Scientist: The target is an ArsR family transcriptional regulator from Mesorhizobium: MVSYVRQRLAEIQADPALRRRPAKPLSFQKQAVVVAKFLAALAHEKRLLTCIHLMDGERTVTDLLARVGGTQHSLSQHLGMLVEMGIVESRAEGRWRYYSCKSEAAKDVIRVLDLLARNNALPAPPSGALERP

The starting antibody Fv is: VH: QVQLVQSGAEVKKPGSSVKVSCKASGGTFSDYRISWVRQAPGQGLEYLGYINLESGGANYNEKFKGRVTITADKSTSTAYMELSSLRSEDTAVYYCARQSYFFFGSDDYLVVWGQGTMVTVSS VL: DVVMTQSPLSLPVTLGQPASISCRSSQSYLKPLLASVLNWFQQRPGQSPRRLIYKASTRDSGVPDRFSGSGSGTDFTLKISRVEAEDVGVYYCMQDFKSLPTFGQGTKLEIK

Colleague: Every structure and binding outcome here is a model's prediction, not a measurement.

Scientist: Numbering sequentially along the heavy chain (HC) and light chain (LC), what does tyrosine in place of HC Phe102 do?

Colleague: Predicted affinity is about the same, so the parent stays. In CDR-H3, phenylalanine rests against target Met55 and Arg111, while the more polar tyrosine finds no stable partner. HC Phe103 picks up Met55, which may compensate.

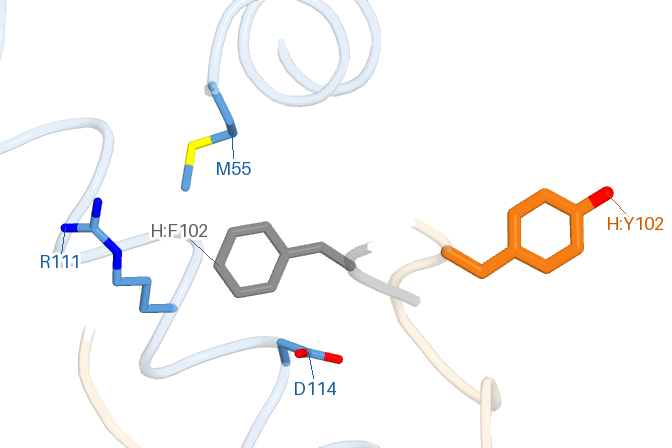
Tyrosine (orange) in place of HC Phe102 (gray), with target Met55, Arg111 and Asp114 (blue). Only one of the repeated predictions is pictured each time, with dashes for its possible hydrogen bonds; only those that persist from model to model count as bonds in the text.

Scientist: And phenylalanine in place of LC Tyr29, in CDR-L1?

Colleague: Expected binding hardly changes. The tyrosine has no lasting target contact, and removing its hydroxyl leaves a ring that only grazes target Val112.

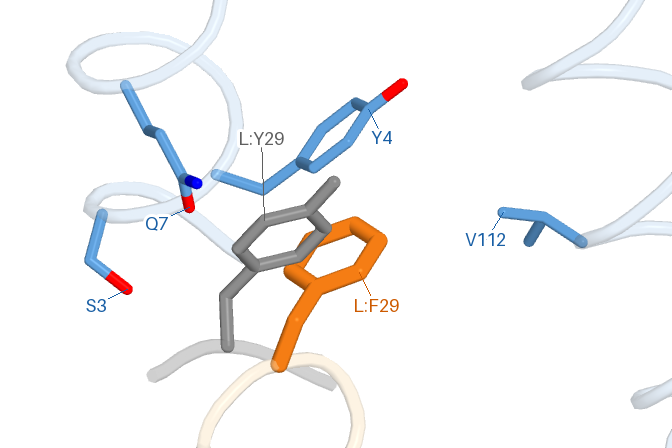
Phenylalanine in place of LC Tyr29, with target Ser3, Tyr4, Gln7 and Val112.

Scientist: What about tyrosine in place of LC Ser99, in CDR-L3?

Colleague: It is about as likely to bind, by the model. Serine just brushes target Arg111 and the larger tyrosine settles on nothing, so little seems to be at stake.

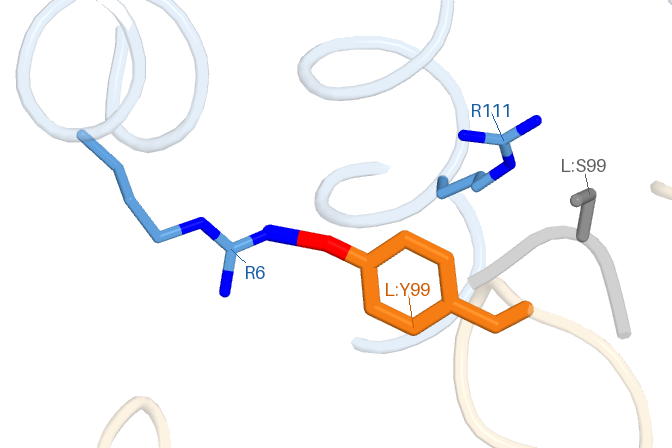
Tyrosine in place of LC Ser99, with target Arg6 and Arg111.

Scientist: In the same loop, tyrosine in place of LC Phe97?

Colleague: Predicted affinity holds level. Either ring lies against target Leu115. Elsewhere, HC Phe104 gains contacts, while the losses include the salt bridge from HC Glu54 to target Arg67.

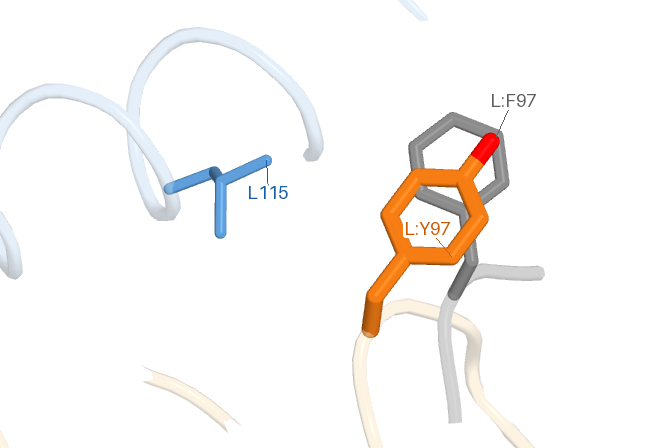
Tyrosine in place of LC Phe97, with target Leu115.

Scientist: How does glutamine in place of HC Phe103 fare?

Colleague: It is predicted to bind much like the parent. The ring covers target Ile52, Ile110, Leu113 and Asp114, whereas glutamine only skims Asp114. However, HC Phe102 takes up Ile52 and Ile110, and HC Phe104 reaches Asp114. Neighbouring CDR-H3 rings can apparently stand in on this largely hydrophobic patch.

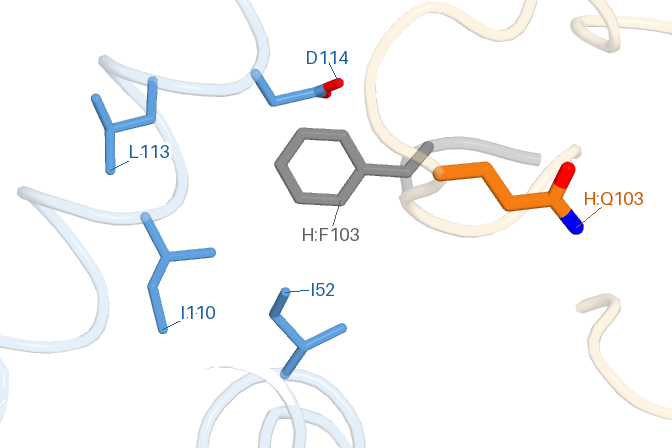
Glutamine in place of HC Phe103, with target Ile52, Ile110, Leu113 and Asp114.

Scientist: And proline in place of LC Tyr29?

Colleague: The model sees no real change in binding. Neither residue holds on to the target, and the loop appears to tolerate proline's constrained backbone.

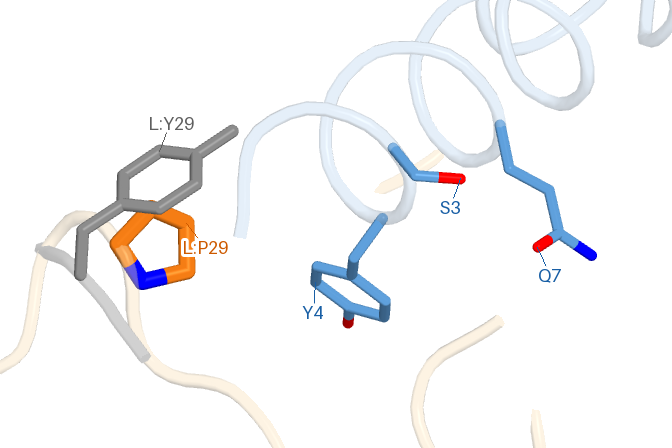
Proline in place of LC Tyr29, with target Ser3, Tyr4 and Gln7.

Scientist: What happens with tyrosine in place of HC Arg33, in CDR-H1?

Colleague: That substitution is predicted to impair binding. Arginine forms a salt bridge with Asp56, in a target loop, and neutral tyrosine cannot supply that charge. This is a plausible cause, though the variant's placement is too uncertain to show its contacts.

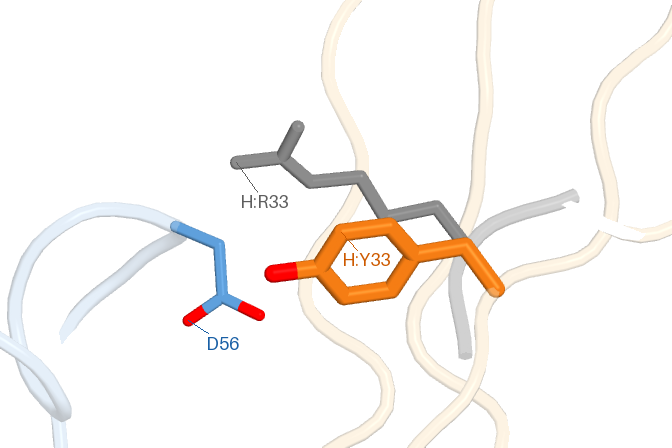
Tyrosine in place of HC Arg33, with target Asp56.

Scientist: Methionine in place of LC Leu30, in CDR-L1?

Colleague: Predicted affinity is essentially unchanged. The longer, flexible methionine nestles against target Val112, which leucine scarcely reaches, but the closer fit brings no evident benefit.

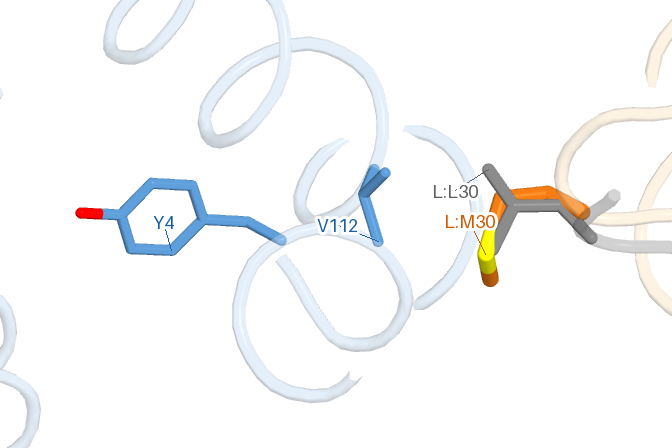
Methionine in place of LC Leu30, with target Tyr4 and Val112.

Scientist: What about leucine in place of LC Tyr29?

Colleague: This variant is expected to be a far weaker binder, and the model cannot place it reliably. The contacts don't explain why: the parent's tyrosine has no firm hold on the target, and both phenylalanine and proline are tolerated.

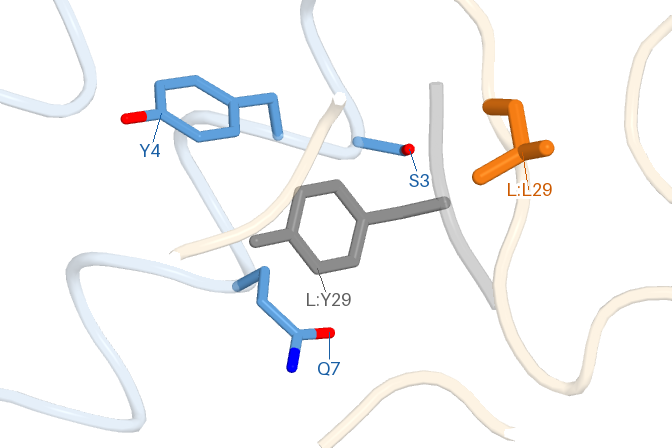
Leucine in place of LC Tyr29, laid onto the parent's pose, with target Ser3, Tyr4 and Gln7.

Scientist: How does the trial with aspartate in place of HC Asn59, in CDR-H2, turn out?

Colleague: Predicted binding is comparable, so the starting design is still the parent. Asparagine's faint contact with target Asp56 disappears. HC Ser55 and HC Gly57 gain hydrogen bonds to Asp56's backbone, perhaps offsetting contacts lost by HC Tyr101 and Phe102.

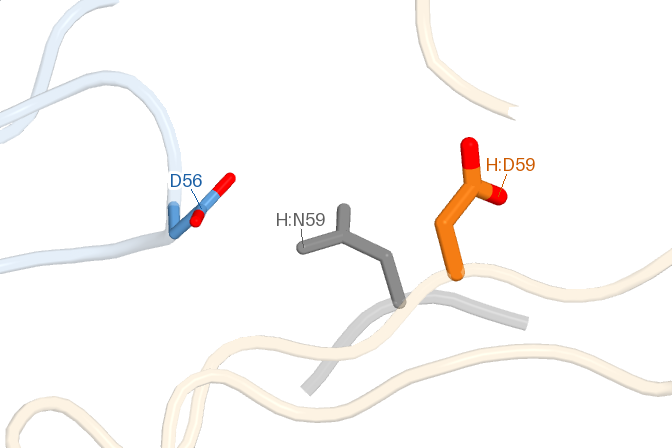
Aspartate in place of HC Asn59, with target Asp56.

Scientist: And serine in place of HC Gly57, in that same loop?

Colleague: Predicted affinity is higher, and this becomes the parent. Glycine hardly meets target Asp56, while serine sits against it, and HC Asn59 gains a hydrogen bond to Asp56's backbone. A small side chain may help enclose the target loop. The light chain shifts too: LC Leu33 moves from target Leu115 and Leu116 to Val112, and LC Ser36 trades its hydrogen bond with target Asn119 for contact with Leu115.

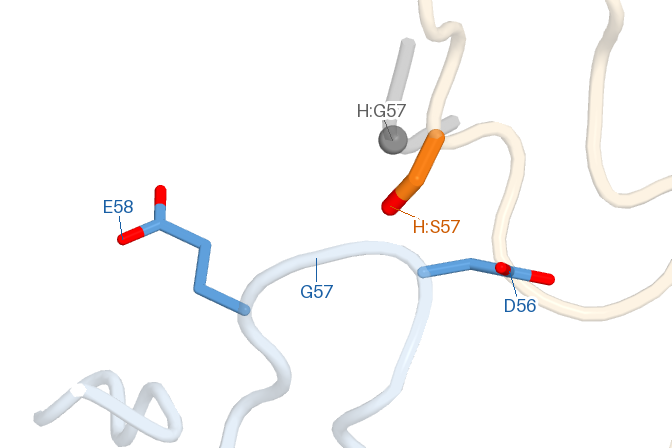
Serine in place of HC Gly57, with target Asp56, Gly57 and Glu58.

Scientist: On that parent, leucine in place of LC Ser36, in CDR-L1?

Colleague: It is predicted to bind better and is carried forward. Both residues touch Leu115 on a target helix, but nonpolar leucine probably suits that hydrophobic side chain better. LC Lys55 also comes against target Asn119, while HC Phe103 loses target Ala117.

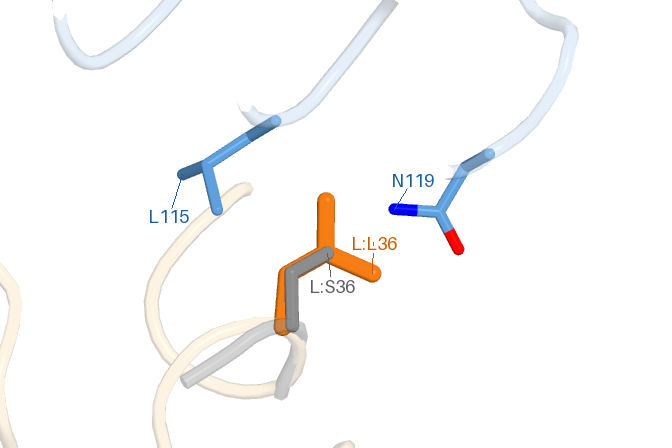
Leucine in place of LC Ser36, with target Leu115 and Asn119.

Scientist: What does tyrosine in place of HC Ser55, in CDR-H2, do?

Colleague: Predicted affinity is lower, so serine stays. Serine only brushes target Arg59, whereas tyrosine lies against target Arg59 and Arg67 and hydrogen-bonds to His53. LC Lys55 loses its packing with target Asn119, but the contacts give no clear reason for the drop.

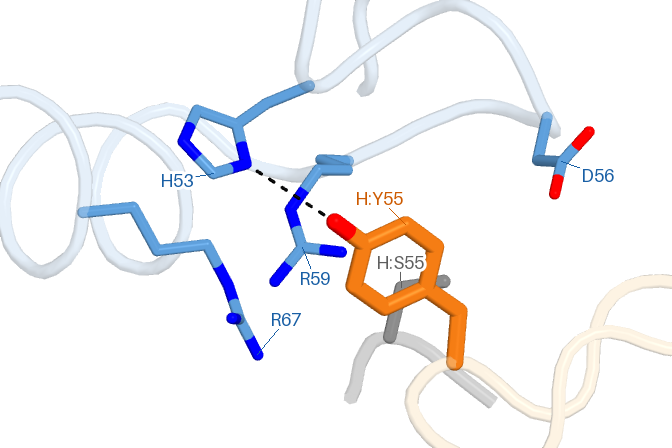
Tyrosine in place of HC Ser55, with target His53, Asp56, Arg59 and Arg67.

Scientist: And asparagine in place of HC Ser57?

Colleague: This substitution is predicted to improve binding, and it is kept. Asparagine retains serine's contact with target Asp56, extends to target Gly57 and hydrogen-bonds to the backbone of target Glu58. Its longer reach and amide group likely suit the loop's exposed backbone. HC Ser55 settles against target Arg59, although LC Lys55 loses its packing with Asn119 here too.

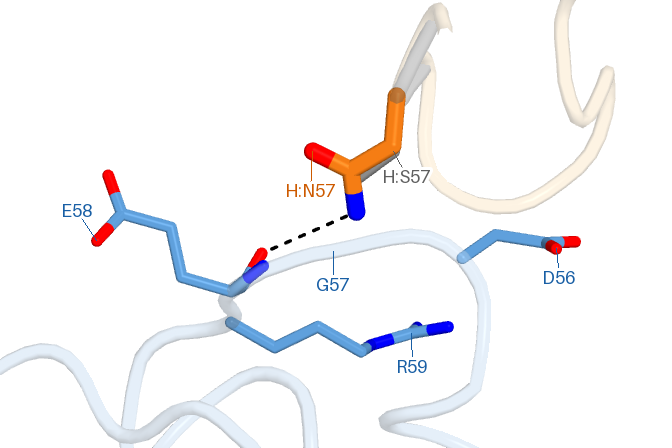
Asparagine in place of HC Ser57, with target Asp56, Gly57, Glu58 and Arg59.

Scientist: Which design ranks highest overall?

Colleague: The one with asparagine in place of HC Gly57 and leucine in place of LC Ser36. Its predicted affinity is far higher than the starting design's, and its interface is modelled with moderate confidence: VH: QVQLVQSGAEVKKPGSSVKVSCKASGGTFSDYRISWVRQAPGQGLEYLGYINLESGNANYNEKFKGRVTITADKSTSTAYMELSSLRSEDTAVYYCARQSYFFFGSDDYLVVWGQGTMVTVSS VL: DVVMTQSPLSLPVTLGQPASISCRSSQSYLKPLLALVLNWFQQRPGQSPRRLIYKASTRDSGVPDRFSGSGSGTDFTLKISRVEAEDVGVYYCMQDFKSLPTFGQGTKLEIK

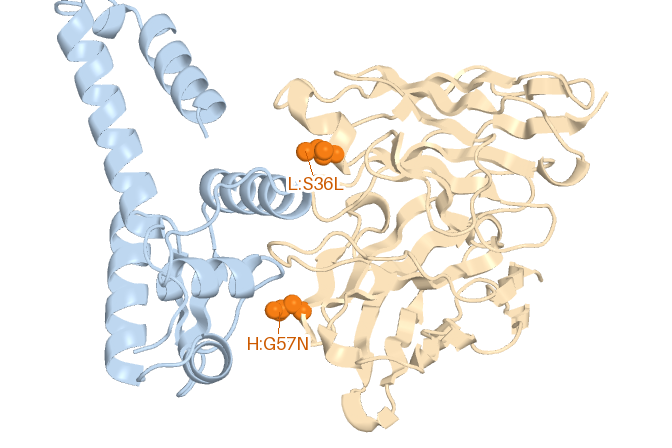
The whole final complex, with the target pale blue, the binder pale orange and side chains that differ from the start as orange spheres.

Scientist: So what does this target want from a binder?

Colleague: The predictions favor polar partners around the target's Asp56 loop: a positive charge at HC Arg33, hydrogen bonds from HC Tyr50, Asn52 and Asn59, and an amide at HC Asn57. Nearby, acidic HC Glu54 pairs with target Arg59 and Arg67.

On the helices, they favor mostly hydrophobic side chains. LC Leu36, Val37 and Phe97 surround target Leu115, and a CDR-H3 ring, HC Phe104 in the final design, covers target Ile52 and Leu113. LC Lys98 adds salt bridges to target Glu104 and Asp108.

They argue against tyrosine at HC 33 or HC 55, and especially against leucine at LC 29, where the final design's tyrosine hydrogen-bonds to target Asp108. Extra contacts alone do not guarantee higher predicted affinity.